Nanobody design against a helix-turn-helix transcriptional regulator

A tyrosine on a short strand is the landmark of this site on a helix-turn-helix transcriptional regulator from the Terrabacteria group. Beside it lie loops and a helix bearing methionines. Structures and outcomes alike were computed, so each binding effect is a prediction drawn from models.

Target sequence, possibly a single domain: MERPADLLSALGSDTRIKLLRELAERPLCVGMLAMRLGITQSAVSQHLTVLRNAGLVQSDKRGSYVHYSLTNDARERCLAALDEVLPVAHRREDRQ

Starting nanobody: QVQLVESGGGLVQAGGSLRLSCAASGRTISDFAMGWFRQAPGKEREIVGAIDPIFGNTYYADSVRGRVTISRDYAQNTVYLQMNSLKPEDTAVYYCAALRDPNNFQGLTGEDADYWGQGTQVTVSS

The two are predicted to dock like this:
Amino acid sequence: MERPADLLSALGSDTRIKLLRELAERPLCVGMLAMRLGITQSAVSQHLTVLRNAGLVQSDKRGSYVHYSLTNDARERCLAALDEVLPVAHRREDRQ
Amino acid sequence: QVQLVESGGGLVQAGGSLRLSCAASGRTISDFAMGWFRQAPGKEREIVGAIDPIFGNTYYADSVRGRVTISRDYAQNTVYLQMNSLKPEDTAVYYCAALRDPNNFQGLTGEDADYWGQGTQVTVSS
């Protein structure tokens, strides 16, 4: 059972937002993410753990090379969480 | 275990282009994260860019972004650095480097690569 708070709290970091933007374009390893963000690999790994536990990113291996990518449903799950807490269409009435 | 030999350096006028080559022998370039570095007289060696071994994702330093491209040719076991719109401040010895553990990619930014070439001189005249 997915909680909106878990998903939304995973998004509550400038660093994690930057990580998600990078991974939206292509898979990357921890080292490349660290270089692109200008932070340590340890910091990247800690943030990726938060994102993975929220189901927003996944890791895969090819030989010894480990890369990360967005999960297929990351966007839809985040939108669903936001819609549950901040519904928009419920308050809008289109009258002509 | 792997030997790296740079070539393609030389004298070029400002605004010109050069392609540097890094020929690897002993092991395939697909085993390594690869990087290009440069060292100008009186300055510390700095990263120019890097390429991951699996997807070919690249990183470029801000000082060269938009003017350089790293590419690979697995058949020739060679990594290239294409440099365009060269400026006098690009004058330096350029080095190719390889990192044995591709997951420790940030090691390239700290100059902790396992293997280095001897370098090739690039001189850009005004």
């Amino acid at each position: 059972m997915e909680r909106p708070a878990d998903l939304l709290s995973a998004l509550g970091s400038d660093t994690r937002i930057k990580l998600l933007r990078e991974l939206a374009e292509r898979p990357l390893c921890v080292g490349m993410l660290a270089m692109r963000l200008g932070i340590t690999q340890s910091a990247v790994s800690q943030h990726l753990t938060v994102l993975r536990n929220a189901g927003l990113v996944q890791s895969d291996k090819r030989g010894s090379y480990v890369h990360y990518s967005l999960t297929n449903d990351a966007r839809e799950r985040c939108l669903a969480a936001l819609d549950e807490v901040l519904p928009v269409a419920h308050r809008r009435e289109d009258r002509q | 275990q792997v030997q790296l030999v740079e070539s393609g350096g030389g004298l070029v006028q400002a605004g010109g282009s050069l392609r540097l080559s890094c020929a690897a022998s002993g092991r395939t370039i697909s085993d390594f994260a690869m990087g290009w570095f440069r060292q100008a007289p009186g300055k510390e060696r700095e990263i120019v860019g890097a390429i991951d071994p699996i997807f070919g994702n690249t990183y470029y330093a801000d000082s060269v972004r938009g003017r350089v491209t790293i590419s690979r040719d697995y058949a020739q076991n060679t990594v290239y650095l294409q440099m365009n719109s060269l400026k006098p401040e690009d004058t330096a010895v350029y080095y190719c480097a390889a990192l044995r553990d591709p997951n420790n990619f940030q090691g390239l930014t700290g100059e902790d690569a396992d293997y280095w070439g001897q370098g090739t001189q690039v001189t850009v005249s005004s």

Numbering is sequential along each chain, and all substitutions were in the nanobody. Initially, its CDR2 loop gathered around target Tyr65, while CDR3 reached Tyr65, Met35 and Gln41. Each variant was built on and compared with the working design, the best so far.

The first variant combined Ala33 to Val, Ile54 to Phe and Gly107 to Phe, for a large predicted loss. Ile54 in CDR2 had rested against target Tyr65, while Ala33 in CDR1 and Gly107 in CDR3 had no stable contacts. All three side chains grew, but without a reliable model of the complex, none could be singled out.

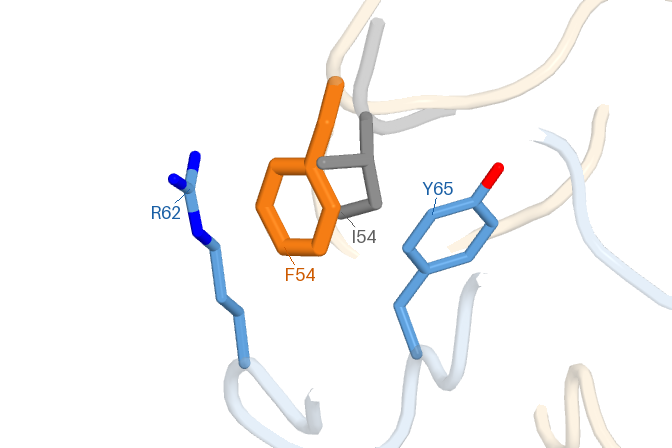
Ile54 to Phe beside Arg62 and Tyr65, with the old side chain gray, the new one orange and target residues blue, as in all close-ups. In every panel, a dashed line is a polar contact in that particular model; the discussion ignores those that don't recur across predictions.

Ile54 to Phe and Gly107 to Phe, together with Leu108 to Lys, gave a better predicted binder. Phe54 kept the contact with target Tyr65 and added Arg62, both plausible partners for an aromatic ring. Phe107 grazed target Met35, and position 108 still had no lasting contact. Nanobody Asn103 and Asn104 gained hydrogen bonds to target Gly31 and Gln41 respectively, while Gln106 lost its backbone bond to Gln41 and Thr109 left Met35. All three substitutions entered the working design, their individual shares unresolved.

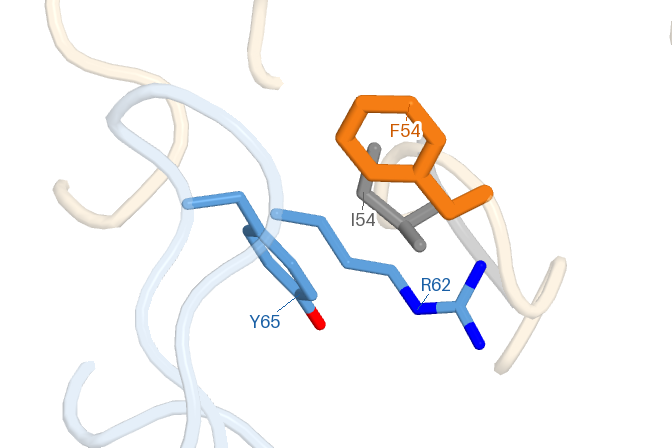
Ile54 to Phe, with target Arg62 and Tyr65.

Asn57 to Tyr, Asn103 to Ser and Asn104 to Gln were predicted to diminish binding sharply. Each asparagine had made hydrogen bonds: Asn57 to the backbone of target Pro27, Asn103 to the backbones of Gly31, Ser64 and Val66, and Asn104 to Gln41. Such bonds depend on reach and angle, which may explain why no dependable pose emerged.

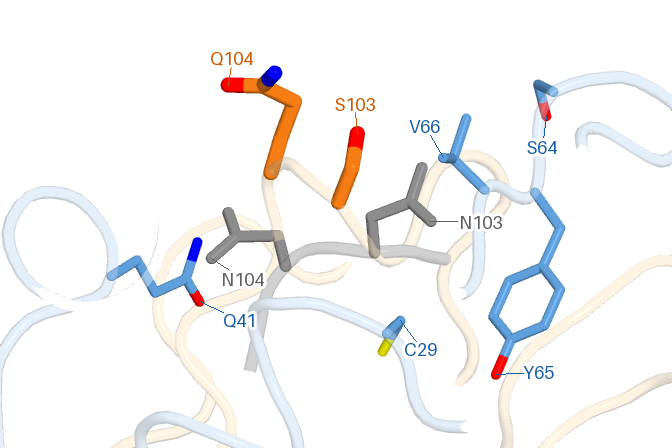
Asn103 to Ser and Asn104 to Gln, with target Gln41, Ser64, Tyr65 and Val66.

With Asp52 to Arg, Pro53 to Ile and Phe105 to Tyr, the nanobody was predicted to bind much worse. Asp52 and Pro53 had both met target Tyr65, the aspartate through a hydrogen bond, and Phe105 had covered Cys29, Gly31, Met32 and Met35. The charge reversal, lost proline rigidity or added hydroxyl could each have mattered, and the model settled on no clear pose.

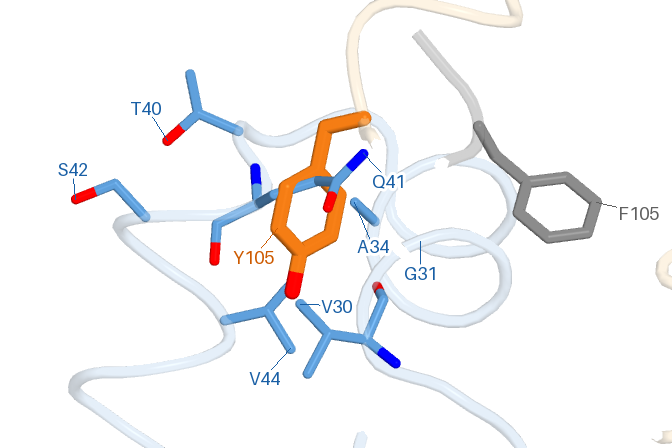
Phe105 to Tyr, laid onto the earlier design's pose, near target Val30, Gly31 and Gln41.

Ala33 to Val alone brought a large predicted loss. The alanine had no steady target contact, yet the variant could not be placed reliably. Perhaps this arrangement of the loops left no room for a branched side chain, which could also account for the first variant.

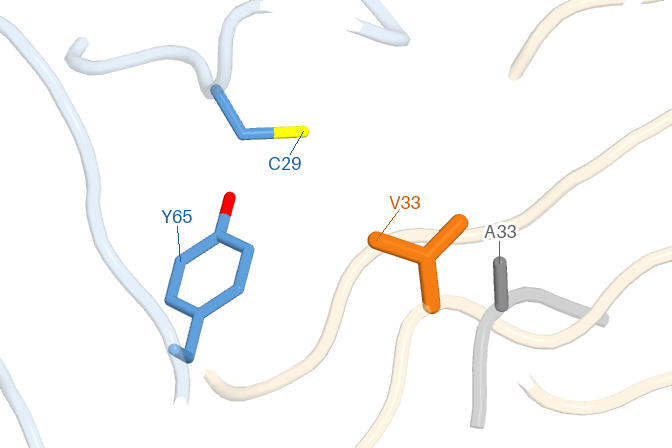
Ala33 to Val, with target Cys29 and Tyr65.

Shortening Gln106 to Asn in CDR3 made a poorer predicted binder. Either residue only brushed target Gln41, and the differences lay elsewhere. Nanobody Asn103 lost its bonds to target Gly31 and Ser64 and its contact with Tyr65. Tyr59 gained target Met32 and the Phe105 backbone bonded to Gln41, but these apparently did not compensate.

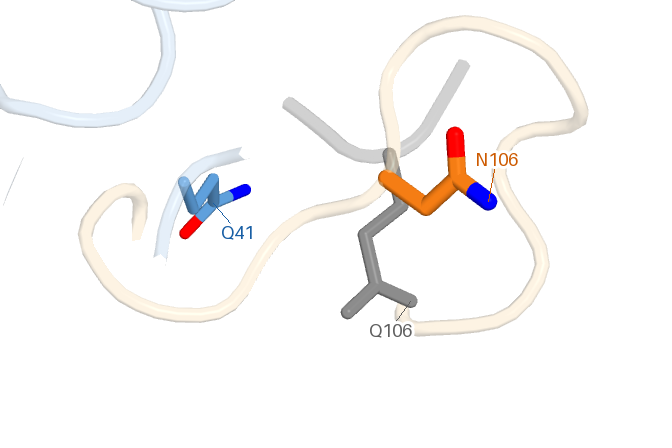
Gln106 to Asn beside target Gln41.

Phe55 to Leu, Asn103 to Asp and Gln106 to Phe were together predicted to bind far worse. No trustworthy pose resulted. Phe55 in CDR2 had spanned target Pro27, Tyr65 and His67, an area leucine may struggle to cover. Aspartate also cannot donate side-chain hydrogen bonds to the target backbone as asparagine can.

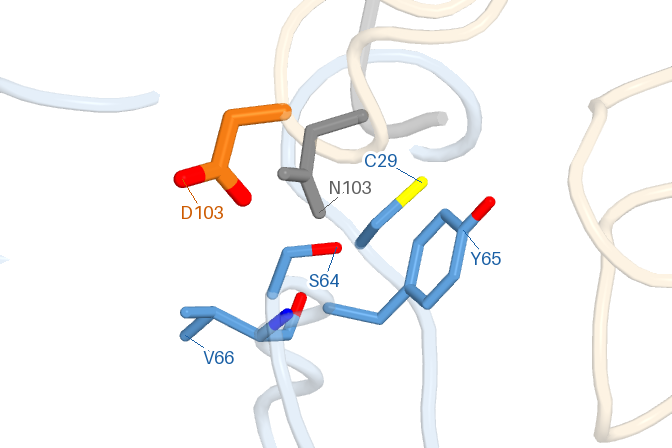
Asn103 to Asp, with target Cys29, Ser64, Tyr65 and Val66.

A steep predicted loss followed Ile51 to Met, Pro53 to Trp and Asn57 to Ala, all in CDR2. Met51 skimmed target Met32 as isoleucine had, and Trp53 stayed against Tyr65. Ala57 touched target Arg26 but gave up the Pro27 backbone bond and the Leu28 contact, while nanobody Asn103 lost its bond to Gly31. The missing polar anchors offer one explanation, though the bulky tryptophan may have contributed.

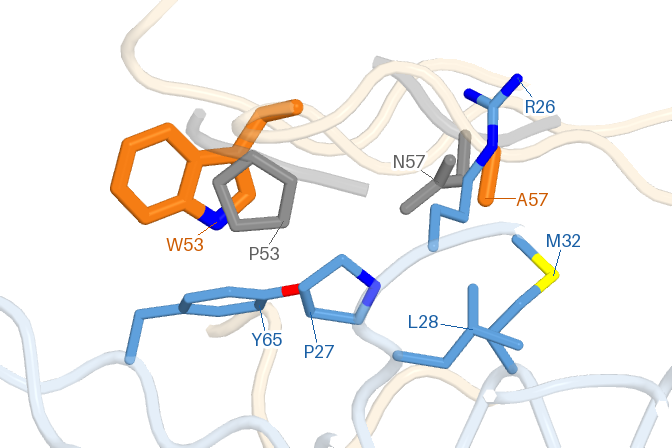
Asn57 to Ala and Pro53 to Trp, with target Arg26, Pro27, Leu28 and Tyr65.

Phe32 to Glu in CDR1, with Phe105 to Thr and Gln106 to Asn, was predicted to boost binding. The pose shifted. Thr105 traded the phenylalanine's hydrophobic contacts for a backbone hydrogen bond to target Gln41, and nanobody Pro102 left Tyr65 to bond to Gln41 too. Nanobody Asp31 now bonded to the side chain and backbone of target Ser64, while Asn103 released Ser64 and Gly31. Position 32 remained without steady contact, and Asn106 stayed marginal. The gain seemed to belong to the rearrangement as a whole, since Asn106 alone had been unfavorable. All three substitutions were carried forward.

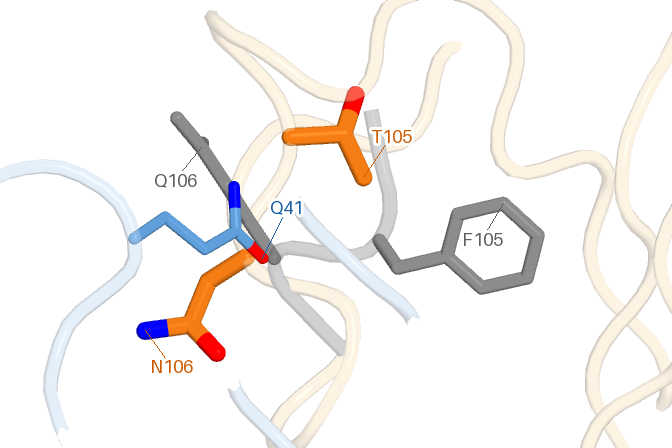
Phe105 to Thr and Gln106 to Asn beside target Gln41, with the old binder laid onto the new pose.

Pro102 to Ser produced a much poorer predicted binder. The backbone bond to target Gln41 dwindled to a glancing contact, nanobody Asp31 lost Ser64, and framework Ile47 left Met35. New contacts, from Ala33 to target Tyr65 and Asp52 to Met32, did not offset this. Proline's rigid ring probably held CDR3 in a shape that suited the shifted pose.

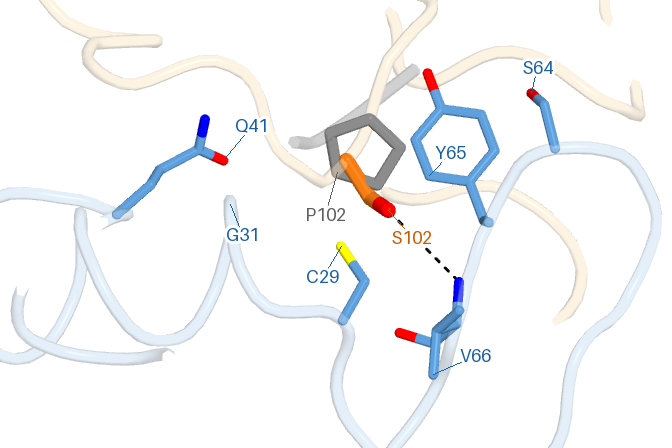
Pro102 to Ser, with target Gly31, Gln41, Ser64 and Tyr65.

Asn57 to Trp was also tested alone, and was predicted to bind far worse. Asparagine had nestled against target Arg26 and Leu28 while bonding to the Pro27 backbone, whereas tryptophan yielded no credible pose. Together with the tyrosine and alanine variants, this suggested a need for a compact hydrogen-bond donor.

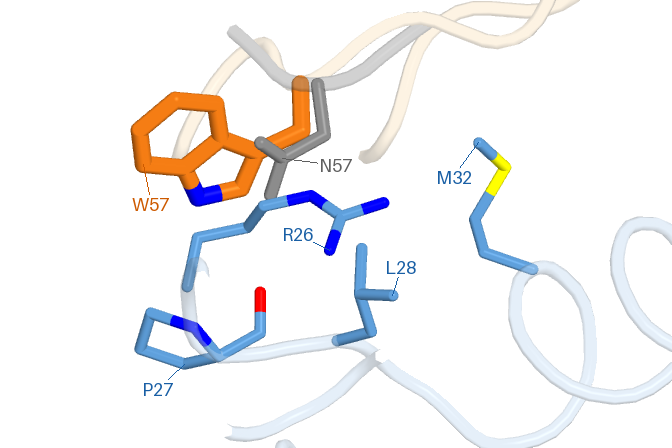
Asn57 to Trp, with target Arg26, Pro27, Leu28 and Met32.

Combining Phe54 to Gln, Tyr59 to Glu and Asn106 to Leu led to a large predicted loss. The complex could not be modeled with confidence. Phe54 had lain against target Arg62 and Tyr65, and Tyr59 in CDR2 against Met35 and Arg36. Removing both rings likely sacrificed broad surfaces that flexible polar side chains could not replace.

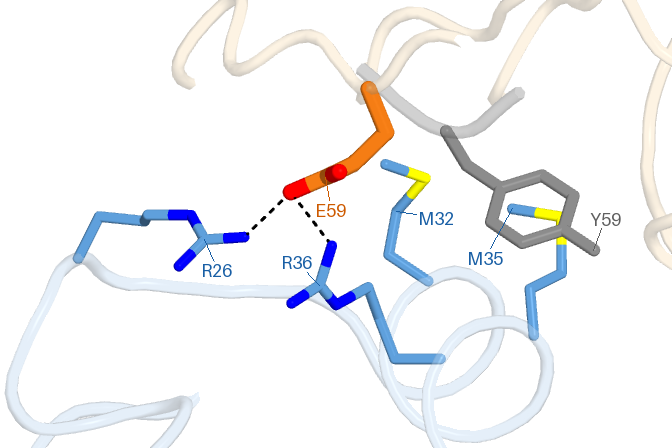
Tyr59 to Glu, with target Arg26, Met32, Met35 and Arg36.

Pro53 to Val, Tyr59 to Met and Arg100 to Ser were predicted to diminish binding greatly. Arg100 in CDR3 had only skimmed target Ser64, so losing the proline beside Tyr65 or the ring beside Met35 and Arg36 seemed likelier causes. The pose was too uncertain to tell.

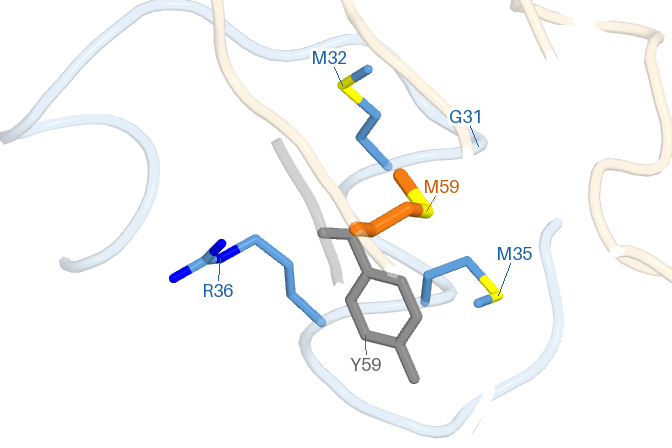
Tyr59 to Met, with target Gly31, Met32, Met35 and Arg36.

Ala33 to Val, tried on the current working design, gave a predicted gain. Valine reached target Tyr65, with which alanine had made no lasting contact. The pose shift had presumably opened space for the extra methyl groups, so a previously unfavorable substitution now added hydrophobic contact. Val33 joined the working design.

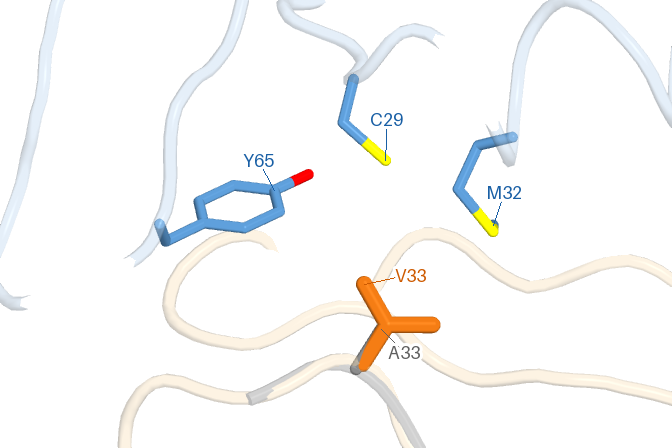
Ala33 to Val, with target Cys29, Met32 and Tyr65.

Changing Phe107 to Leu made a poorer predicted binder. By this stage, the phenylalanine lay across target Cys29, Gly31, Met35 and Gln41, with its backbone bonded to Gln41. Leucine kept Gly31 and Met35 and added Met32, but lost Cys29 and Gln41. A flat ring appeared to fit better over the glycine, which leaves the helix backbone exposed.

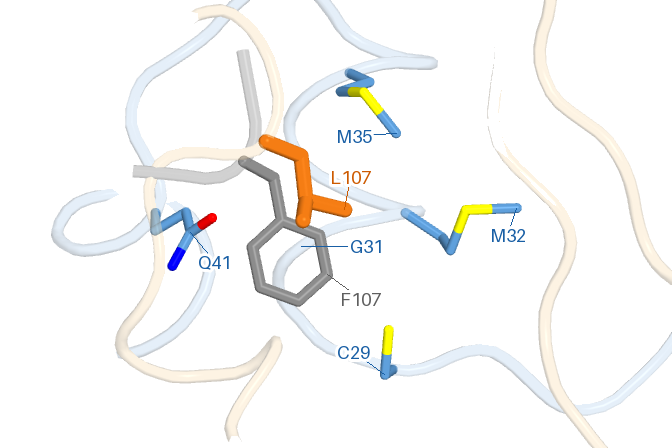
Phe107 to Leu, with target Cys29, Gly31, Met32, Met35 and Gln41.

Val33 to Ile, Phe55 to Leu and Phe107 to Glu amounted to a severe predicted loss. No reliable pose was found. Positions 33 and 55 had both touched target Tyr65, and glutamate would put a charge on the largely nonpolar patch that Phe107 had covered. Any of the three could have been responsible.

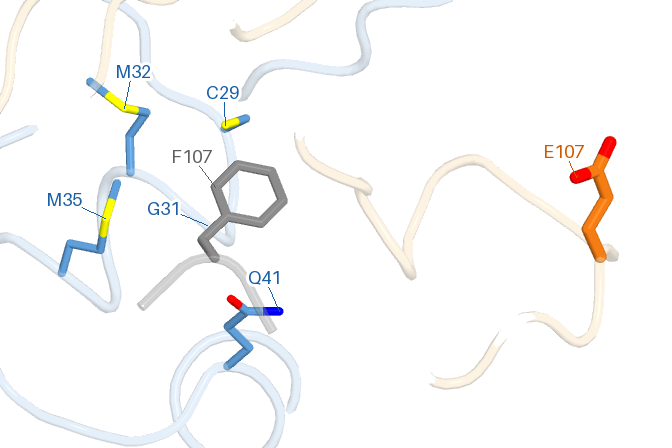
Phe107 to Glu, laid onto the earlier design's pose, near target Cys29, Gly31, Met35 and Gln41.

Reverting Phe54 to Ile was predicted to bind worse. Isoleucine still touched target Arg62 and Tyr65, but nanobody Asp52 and Phe55 both lost hold of Tyr65, including the aspartate's hydrogen bond. The ring at position 54 therefore seemed to help seat its neighbors.

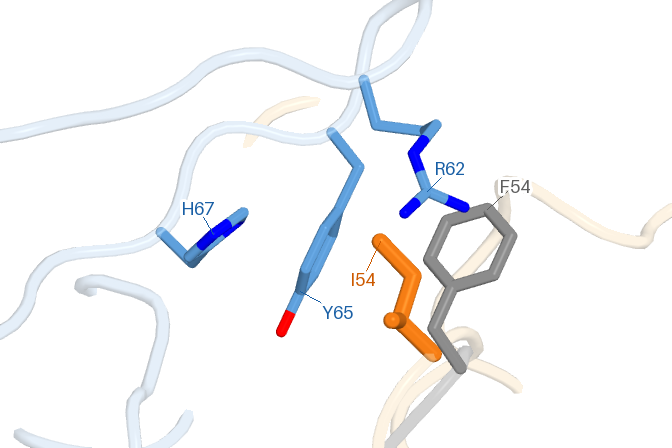
Phe54 to Ile, with target Arg62, Tyr65 and His67.

Phe54 to Ser, Phe55 to Leu and Arg100 to Gly resulted in a far poorer predicted binder. Ser54 hydrogen-bonded to target Arg62 but left Tyr65, and Leu55 kept only Pro27. Gly100 had no steady contact, and nanobody Asp31 lost its bonds to target Ser64. The new polar bond was apparently little compensation for uncovering Tyr65 and His67.

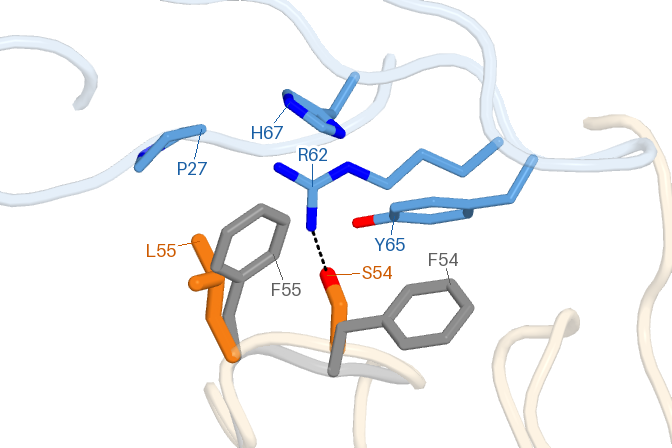
Phe55 to Leu and Phe54 to Ser, with target Pro27, Arg62, Tyr65 and His67.

For Pro53 to Met, Thr58 to Val and Tyr59 to Met, the outcome was a large predicted loss. The pose was again unresolved. Thr58 had bonded to target Arg36 through its backbone, which valine could in principle also do, so suspicion fell more on losing Pro53 beside Tyr65 and Tyr59 beside Met35 and Arg36.

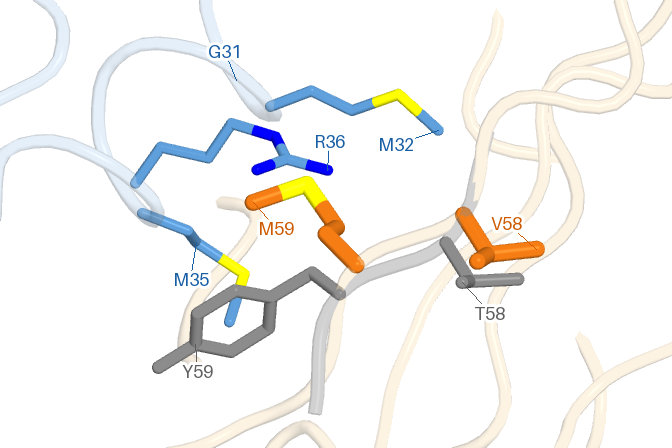
Tyr59 to Met and Thr58 to Val, with target Gly31, Met32, Met35 and Arg36.

The best design overall carried Phe32 to Glu, Ala33 to Val, Ile54 to Phe, Phe105 to Thr, Gln106 to Asn, Gly107 to Phe and Leu108 to Lys. It was predicted to bind far better than the starting nanobody, with a confidently modeled interface.

Final sequence: QVQLVESGGGLVQAGGSLRLSCAASGRTISDEVMGWFRQAPGKEREIVGAIDPFFGNTYYADSVRGRVTISRDYAQNTVYLQMNSLKPEDTAVYYCAALRDPNNTNFKTGEDADYWGQGTQVTVSS

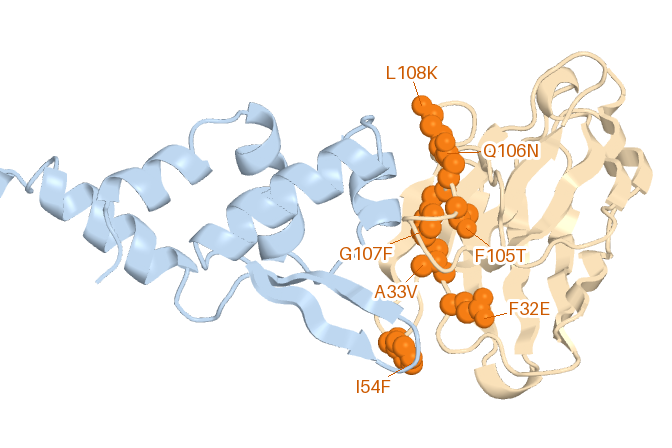
The whole final complex, with the target pale blue, the binder pale orange and side chains that differ from the start as orange spheres.

The predictions favored enclosing target Tyr65 with nanobody Val33, Pro53, Phe54 and Phe55, plus a hydrogen bond from Asp52. Valine suited position 33 only after the pose shifted. On the target's methionine-bearing helix, they favored a flat ring at nanobody position 107, with Tyr59 and Ile47 also against Met35. The modeled polar anchors were Asn57 to the target Pro27 backbone, Asp31 to Ser64, the Thr58 backbone to Arg36, and the backbones of Pro102, Thr105 and Phe107 to Gln41.

Single substitutions argued against bulk at position 57, replacing Pro102 with a flexible residue, and aliphatic side chains at 54 or 107. The predictions also favored keeping Asp52, Pro53, Phe55 and Tyr59, although these were changed only in combinations, so the case for each is less certain.